# A Nanobody Against an AsnC Family Protein: Reading the Interface One Replacement at a Time

The target is an AsnC family protein from Jannaschia; the sequence shown may be one domain of it.

Target sequence: MNCVFVQIRCKPATAYKVAEAIALREIHSELYSTSGEYDLLVKLYIPKDKDVGLYINDNLLDIEGIERTLTTLTFRTF

Starting nanobody, numbered sequentially along the chain: EVQLVESGGGLVQAGGSLRLSCAASGFTFPIDRMTWYRQAPGKEREWVAAIDDGGSTDYADSVKGRFTISRDNSKNTVYLQMNSLKPEDTAVYYCNVLVIDDNGRITSYWGQGTQVTVSS

In silico complex, binder last:
Amino acid sequence: MNCVFVQIRCKPATAYKVAEAIALREIHSELYSTSGEYDLLVKLYIPKDKDVGLYINDNLLDIEGIERTLTTLTFRTF
Amino acid sequence: EVQLVESGGGLVQAGGSLRLSCAASGFTFPIDRMTWYRQAPGKEREWVAAIDDGGSTDYADSVKGRFTISRDNSKNTVYLQMNSLKPEDTAVYYCNVLVIDDNGRITSYWGQGTQVTVSS
């Protein structure tokens, strides 16, 4: 499994709706409300045989209310 | 222990009304969003209505004008008033709550569901 973090910026007044949609898909290991340029932080474990970009596109990006995302790949746990 | 208990389901004739309740207990943080979903046999779970902690409401197009969601924060209870019921409203109705803790962690919880059956 690859550990990936996705920061999500939501359109105004949509953060709860987006968070609920993510929770319903049950794809995340952790989900956080955050401050700053982004509204949500998602921790995902993605199978090593899956394309990370396609996985995120297919499972996350069709949710209405998402304005932009920033994906961070990880290489090792300390 | 967090618990969600739905009630108020039953059998009703088309055109009739039911009022569902979802009582929430055991939460240590304010409930940020309460949502009703439904699932008919052989179909995917469908979003119905939601209400946030500020009282803002939203409805699926298929129920708009017939269903009303409300909440009583003193009892941590959400209600779904269902009027002008149709056979296609037949489903198990589920309550979902979404909370944000002091660390910003978002968690969602599900009730067990209550059966609504609308006969033609």
């Amino acid at each position: 499994m690859n550990c990936v973090f996705v920061q999500i910026r939501c359109k105004p007044a949509t953060a709860y709706k987006v968070a609920e949609a993510i929770a319903l898909r049950e794809i995340h290991s952790e989900l956080y409300s955050t401050s700053g340029e982004y509204d949500l932080l998602v921790k995902l474990y993605i199978p090593k045989d899956k394309d990370v970009g396609l996985y995120i596109n297919d499972n996350l990006l069709d949710i209405e209310g998402i304005e932009r995302t920033l994906t961070t790949l990880t290489f090792r746990t300390f | 222990e967090v618990q969600l208990v739905e009630s108020g389901g039953g059998l009703v004739q088309a055109g009739g009304s039911l009022r569902l309740s979802c009582a929430a207990s055991g939460f240590t943080f304010p409930i940020d969003r309460m949502t009703w979903y439904r699932q008919a046999p052989g179909k995917e779970r469908e979003w119905v209505a939601a209400i946030d902690d500020g009282g803002s409401t939203d409805y699926a197009d298929s129920v708009k004008g017939r269903f009303t969601i409300s909440r009583d924060n003193s009892k941590n209870t959400v209600y779904l008033q269902m009027n002008s019921l149709k056979p296609e409203d037949t489903a198990v109705y589920y309550c979902n709550v979404l909370v944000i803790d002091d660390n910003g962690r978002i968690t969602s919880y599900w009730g067990q569901g209550t059966q609504v059956t609308v006969s033609s």

Every structure and every outcome below is a computed prediction, not a measurement, and experiments could disagree.

## 1. Positions 33, 98 and 104

The first design combined R to Y at position 33 in CDR1 with L to E at position 98 and G to P at position 104, both in CDR3. It ranked worse than the starting design, which remained the incumbent. There, R33 packed on target Y16 and E20 and formed a salt bridge with E20, L98 packed on target A19 and E20, and G104 shared a backbone-to-backbone hydrogen bond with target S33. The variant's placement was too uncertain to read new contacts. E98 would bring a negative charge toward the negative E20, a likely handicap, though the three effects cannot be separated.

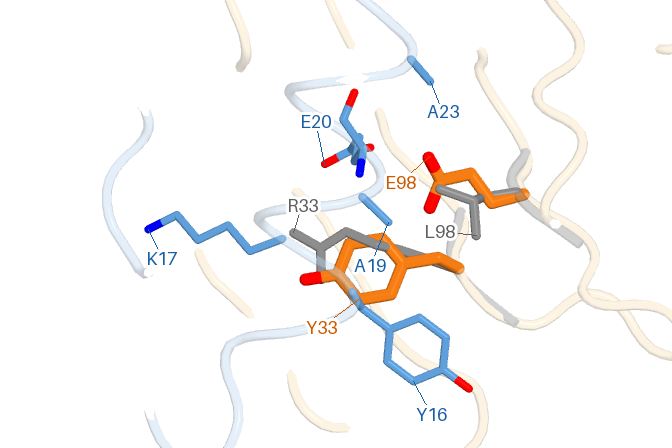
R to Y at position 33 and L to E at position 98, laid onto the earlier design's pose near target Y16, K17, A19, E20 and A23, with old side chains gray, new ones orange and target residues blue. Throughout, dashed lines are the polar contacts of just the one model drawn; the text goes by what most predictions agree on, which may be fewer bonds.

## 2. Position 106

The next design carried a single replacement, I to T at position 106 in CDR3. Computed binding went down sharply, and the incumbent stayed. I106 packed on target L31, Y32 and S33, and its backbone hydrogen-bonded to the backbone of L31. No reliable pose emerged for T106. Threonine is more polar than isoleucine, so weaker greasy packing is a plausible cause.

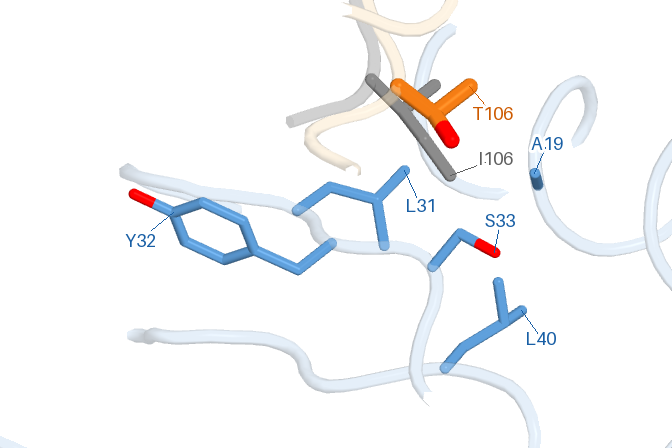
I to T at position 106, laid onto the earlier design's pose beside target A19, L31, Y32, S33 and L40.

## 3. Positions 104 and 106

Here G to M at position 104 was paired with I to V at position 106. The pair ranked worse, leaving the incumbent in place. G104 had its backbone hydrogen bond to target S33, and I106 its packing on L31, Y32 and S33 plus the backbone bond to L31. The model gave no dependable view of what replaced them. Valine is greasy but smaller than isoleucine, while methionine adds a long side chain where glycine had none; either change could have contributed.

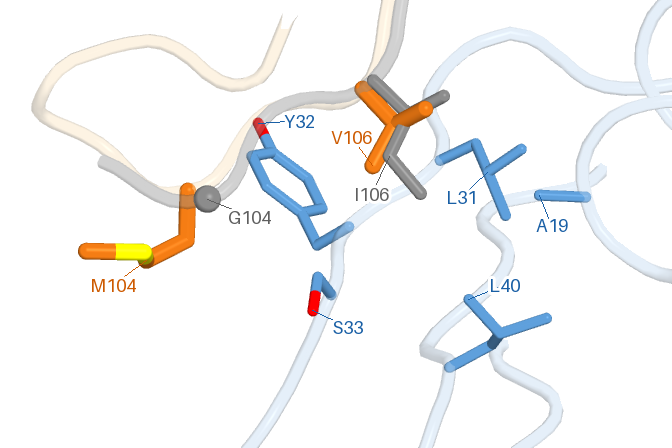
I to V at position 106 and G to M at position 104, with target A19, L31, Y32, S33 and L40.

## 4. Positions 33 and 104

This design joined R to H at position 33 with G to M at position 104. It was predicted to be damaging, and the incumbent did not change. R33 had packed on target Y16 and E20 and paired its charge with E20; G104 had held target S33 through the backbone. The new contacts could not be resolved. The added bulk at position 104 may have hurt, but the pairing does not isolate it.

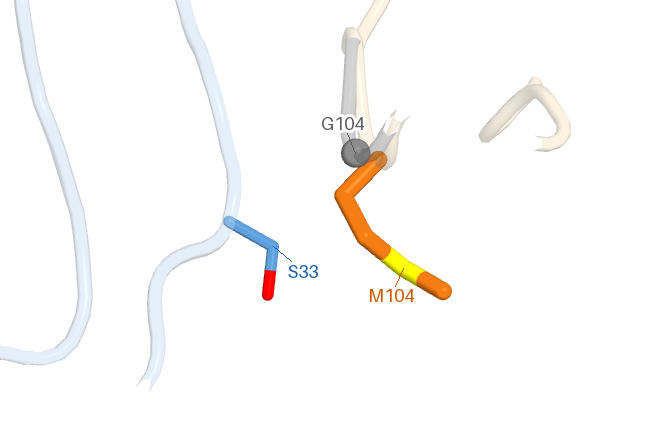
G to M at position 104, facing target S33.

## 5. Positions 33 and 105

R to W at position 33 came together with R to N at position 105 in CDR3. The result ranked far worse than the incumbent, which was kept. R33 had supplied packing on target Y16 and E20 and the salt bridge to E20, while R105 had packed on target Y32. Neither new side chain could be placed with confidence. Asparagine is much shorter than arginine and probably covers less of Y32, but the share owed to each replacement is unknown.

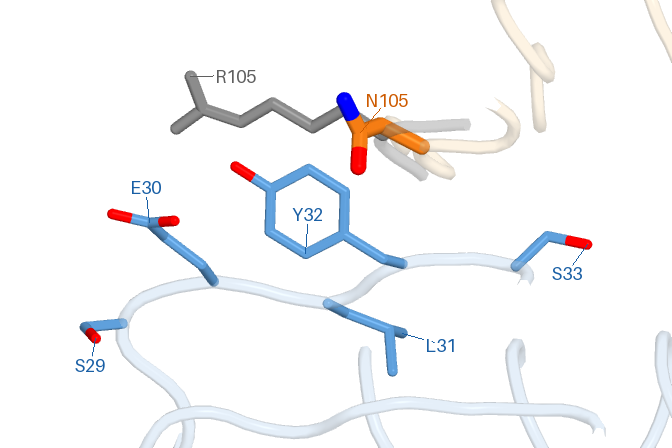
R to N at position 105, laid onto the earlier design's pose near target S29, E30, L31, Y32 and S33.

## 6. Positions 58, 100 and 104

Three replacements were combined: D to W at position 58 in CDR2, I to M at position 100 in CDR3, and G to H at position 104. Computed binding went down, so the incumbent carried on. D58 had formed a salt bridge with target K17, I100 had packed on target Y16 and S33, and G104 had made its backbone bond to S33. The variant's own contacts were unclear. Neutral tryptophan cannot keep the charge pairing with K17, one possible cost among three.

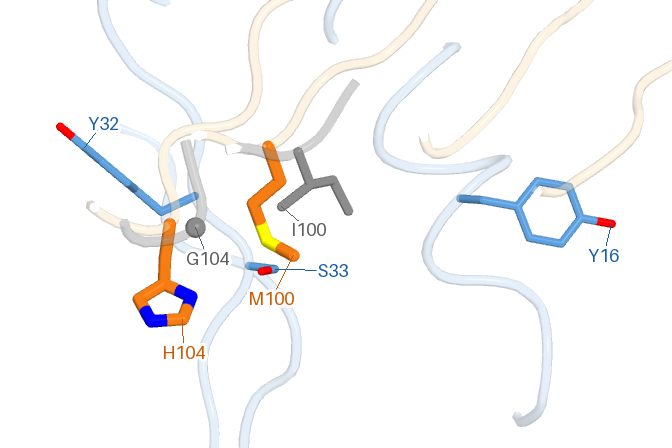
G to H at position 104 and I to M at position 100, with target Y16, Y32 and S33.

## 7. Position 104

G to P at position 104 was then examined alone. It ranked far worse, and the incumbent stood. With nothing else altered, the loss belongs to this position, where G104 had bonded backbone to backbone with target S33. The pose of P104 was not trustworthy. Proline is rigid and its backbone nitrogen carries no hydrogen, so it probably suits this backbone contact poorly.

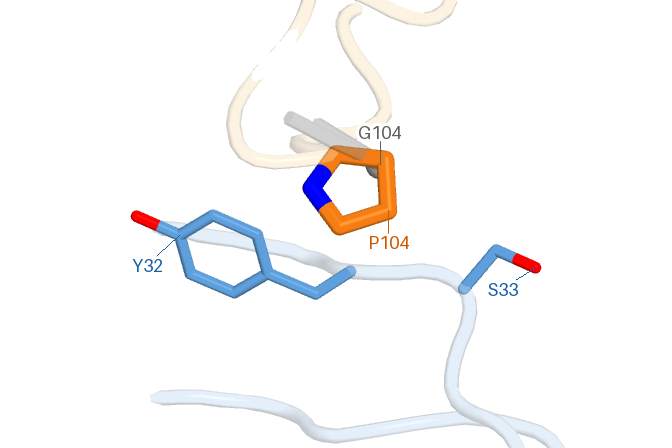
G to P at position 104, next to target Y32 and S33.

## 8. Position 105

R to G at position 105 was the only replacement in this design. It was predicted to be strongly damaging, and the incumbent was retained. R105 had packed on target Y32. No firm pose was available for G105, but glycine has no side chain to lay against the tyrosine, which likely explains the drop.

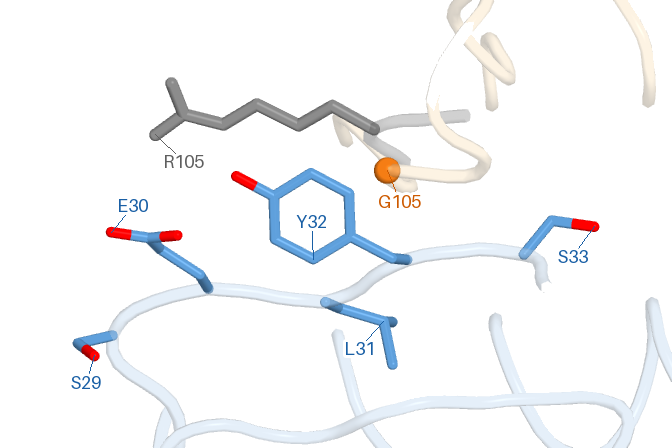
R to G at position 105, laid onto the earlier design's pose near target S29, E30, L31, Y32 and S33.

## 9. Position 32

The single replacement here was D to N at position 32 in CDR1. It ranked better and became the new incumbent. D32 had hydrogen-bonded to target Y16 and packed on it, and N32 did both as well. Elsewhere, binder D53 in CDR2 gained a hydrogen bond to Y16 and packing on it. Asparagine stays polar without the negative charge, and neutral Y16 probably has little need of that charge.

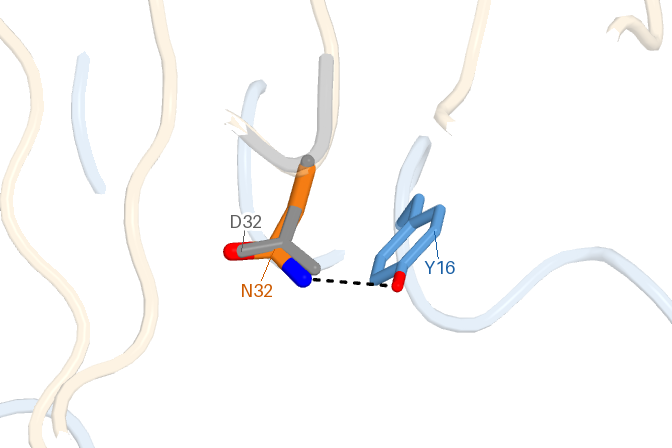
D to N at position 32, against target Y16.

## 10. Positions 32 and 103

N to K at position 32 was joined by N to L at position 103 in CDR3. Computed binding went down by a large margin, and the incumbent with N32 stayed. K32 still packed on target Y16 but lost the hydrogen bond. Binder D52 and D53 also let go of Y16, although I100 now packed there. Position 103 made only marginal contact with target Y32 before and after. A charged lysine may be a poor match for neutral Y16, but L103 was not tested apart from it.

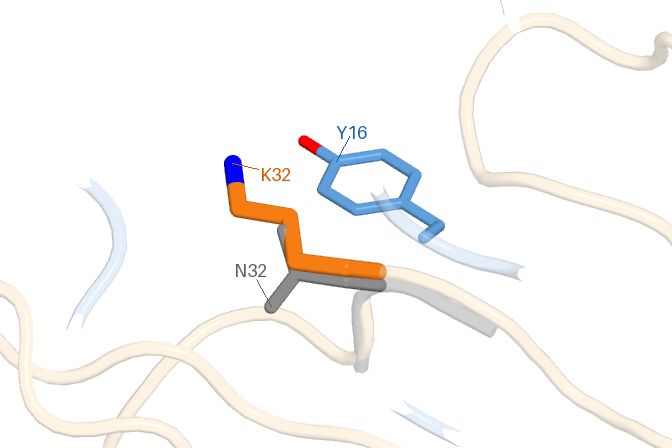
N to K at position 32, against target Y16.

## 11. Positions 33 and 52

This design held R to Y at position 33 and D to N at position 52 in CDR2. The pair was predicted to be tolerated, ranking about level with the incumbent, which was not replaced. Y33 kept R33's packing on target Y16, K17 and E20 but gave up the salt bridge with E20. N52 packed on Y16 just as D52 had. The retained packing may have offset the lost charge pairing.

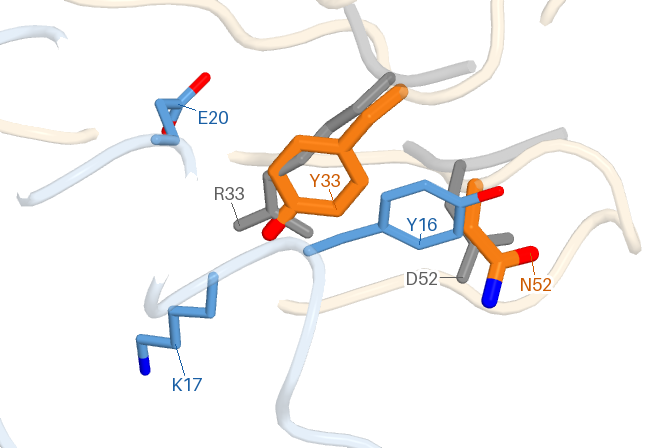
R to Y at position 33 and D to N at position 52, near target Y16, K17 and E20.

## 12. Position 108

S to Y at position 108 in CDR3 was the sole replacement. It ranked worse, so the incumbent kept S108. Serine had only grazed target A23, whereas Y108 packed on it. L98 also gained packing on target Y16, while D53 lost its own packing there. More contact did not mean a better prediction; tyrosine's bulk may have carried a cost that the contacts do not show.

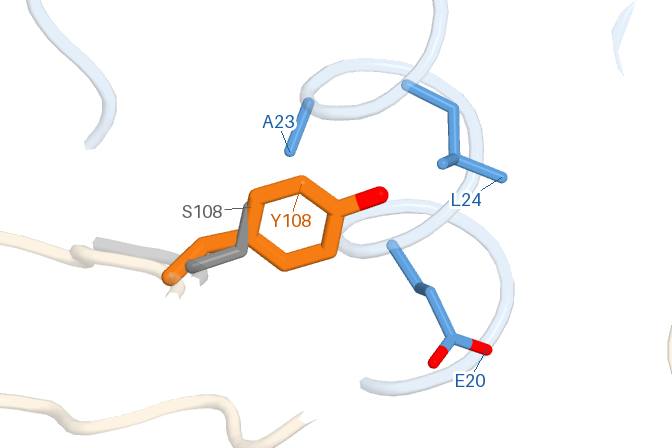
S to Y at position 108, beside target E20, A23 and L24.

## 13. Positions 35, 55 and 108

T to S at position 35 in CDR1, G to L at position 55 in CDR2 and S to I at position 108 were made together. The combination ranked better and became the incumbent. S35 kept T35's hydrogen bond to target E20 but not its packing. Position 55 had no steady target contact with either residue. I108 packed on target E20 and A23, where S108 had only brushed A23. Isoleucine's greasy side chain plausibly suits A23, but the gain cannot be assigned to any one replacement.

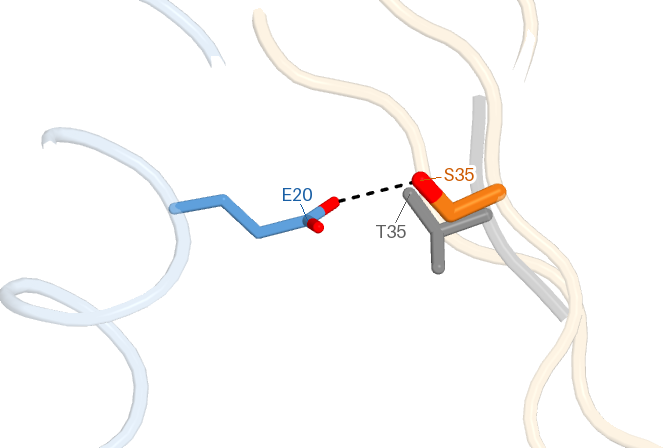
T to S at position 35, facing target E20.

## 14. Positions 52 and 106

D to Y at position 52 accompanied I to T at position 106. The design ranked far worse, and the incumbent was unchanged. D52 had packed on target Y16; I106 had packed on target A19, L31, Y32 and S33 while its backbone bonded to that of L31. The new arrangement could not be modelled confidently. Threonine's greater polarity again offers a likely reason, with the part played by Y52 unknown.

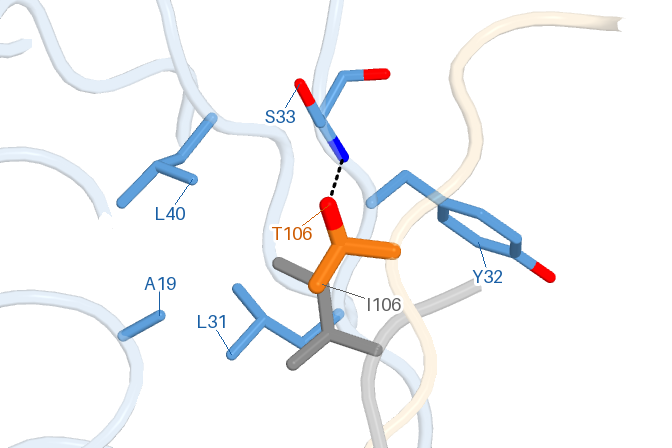
I to T at position 106, with target A19, L31, Y32, S33 and L40.

## 15. Position 100

I to F at position 100 stood alone. Computed binding went down, and I100 stayed in the incumbent. Isoleucine had packed on target S33; phenylalanine kept that and added packing on target Y16. The contacts therefore do not explain the decline.

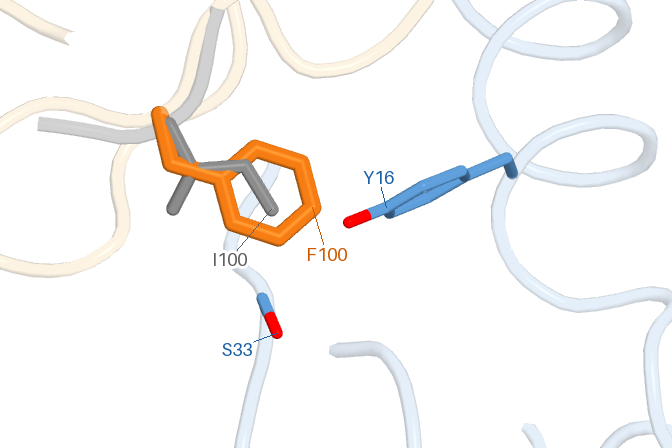
I to F at position 100, near target Y16 and S33.

## 16. Positions 32, 100 and 104

This design brought in N to W at position 32, I to Y at position 100 and G to L at position 104. It was predicted to be highly damaging, so the incumbent held. N32 had hydrogen-bonded to and packed on target Y16, I100 had packed on target S33, and G104 had bonded to S33 through the backbone. No dependable pose showed what followed. All three newcomers are larger, and crowding is a possible cause.

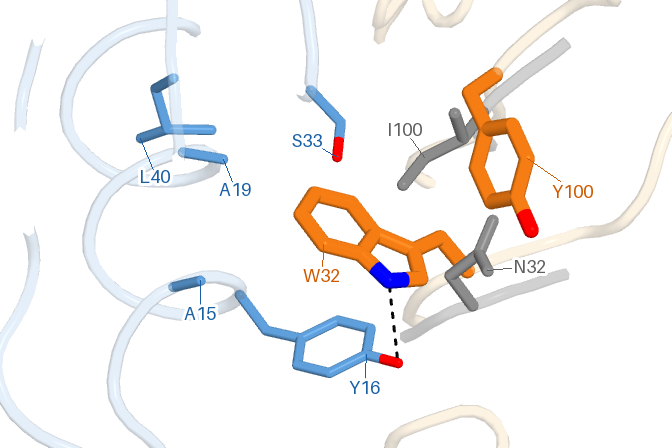
N to W at position 32 and I to Y at position 100, around target A15, Y16, A19, S33 and L40.

## 17. Positions 53, 98 and 100

D to N at position 53, L to I at position 98 and I to V at position 100 were combined. The set ranked far worse, and none of it was carried forward. N53 lost D53's hydrogen bond to target Y16 and its packing there. I98 exchanged packing on target A19 for Y16 while keeping E20, and V100 packed on Y16 instead of S33. D52 lost Y16, yet D58 gained a salt bridge with target K17 and N96 a hydrogen bond to E20. Smaller valine may have given up useful reach to S33, but the blame cannot be divided.

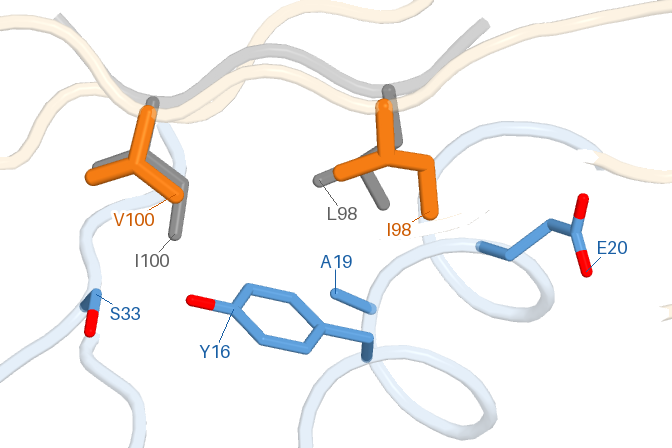
L to I at position 98 and I to V at position 100, near target Y16, A19, E20 and S33.

## 18. Position 35

S to A at position 35 was made by itself. It ranked worse, and the incumbent retained S35. Serine had hydrogen-bonded to target E20; alanine hardly met it. N96 picked up a hydrogen bond to E20, evidently without making up the difference. Alanine's side chain cannot hydrogen-bond, which probably accounts for the loss.

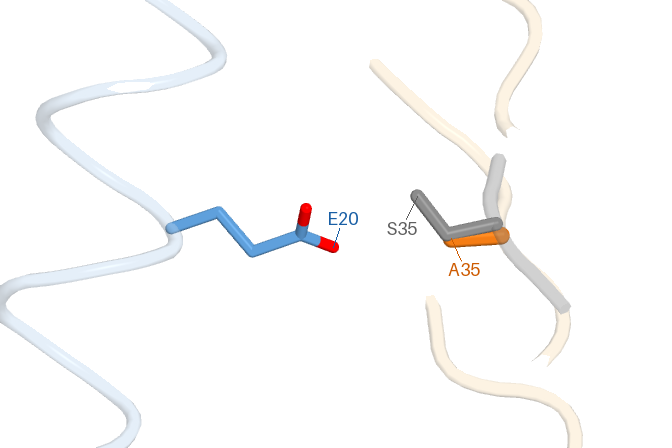
S to A at position 35, facing target E20.

## 19. Positions 33 and 98

R to N at position 33 was paired with L to I at position 98. The pair was predicted to be advantageous and became the incumbent. N33 packed on target Y16 and replaced the salt bridge to E20 with a hydrogen bond. I98 packed on Y16 and E20 rather than A19 and E20. R45 gained packing on target L24, W47 on K17 and N96 on E20, while N32 and D53 lost hydrogen bonds to Y16 and D52 its packing. A short polar side chain at position 33 can evidently still engage E20, but the two contributions remain unseparated.

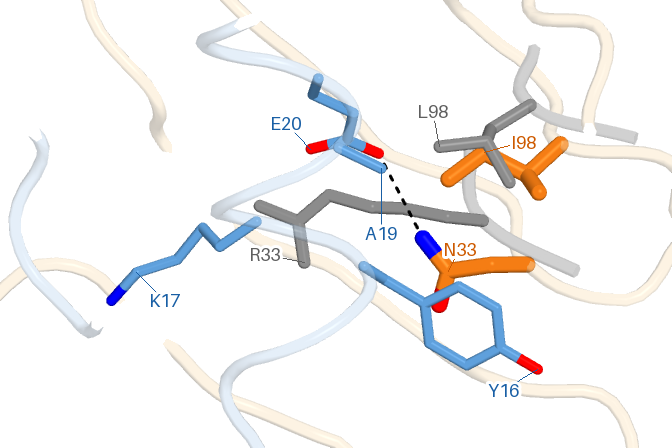
R to N at position 33 and L to I at position 98, with target Y16, K17, A19 and E20.

## The Final Design

The last incumbent is the best design overall, predicted to rank far better than the start. It carries N32, N33, S35, L55, I98 and I108, and its modelled interface is moderately confident.

Final nanobody sequence: EVQLVESGGGLVQAGGSLRLSCAASGFTFPINNMSWYRQAPGKEREWVAAIDDGLSTDYADSVKGRFTISRDNSKNTVYLQMNSLKPEDTAVYYCNVIVIDDNGRITIYWGQGTQVTVSS

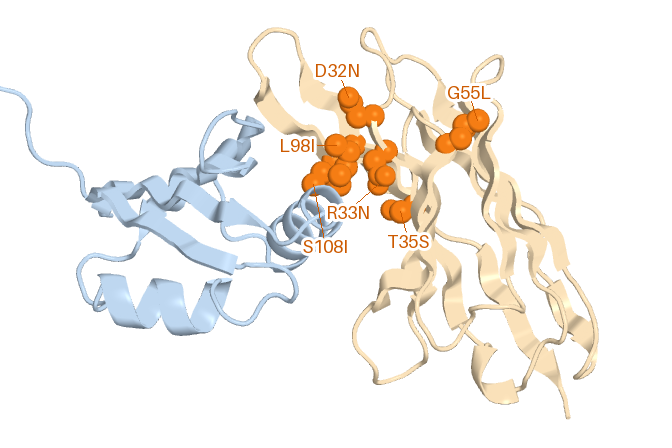
The whole final complex, with the target pale blue, the binder pale orange and the side chains that differ from the start shown as orange spheres.

## What This Target Wants from a Binder

The predictions favor a CDR3 that meets target L31, Y32 and S33 with its backbone and greasy side chains. Position 106 wants isoleucine: threonine alone was strongly damaging, and valine appeared only in a losing pair. Position 104 wants glycine; proline alone failed badly, and every larger residue there came in a losing combination. Position 105 favors arginine over glycine, to cover Y32. At position 100, isoleucine outranked phenylalanine, and no other substitute came in a winning design.

Around target Y16 and E20, modest polar side chains are favored. Asparagine beat aspartate at position 32, and serine beat alanine at position 35, where a hydrogen bond to E20 seems worth keeping. Position 33 does not appear to need a positive charge: asparagine belonged to a winning pair and tyrosine to a tolerated one. Isoleucine at position 98 appeared in both a winning and a losing set, so its own value is unsettled; glutamate there, facing E20, looks unwise. Near A23, isoleucine at position 108 came with a gain, while tyrosine alone did not.

What to avoid, on these predictions, is bulk at position 104, polarity at position 106, loss of the side chain at position 105, and the assumption that more contact always means better binding.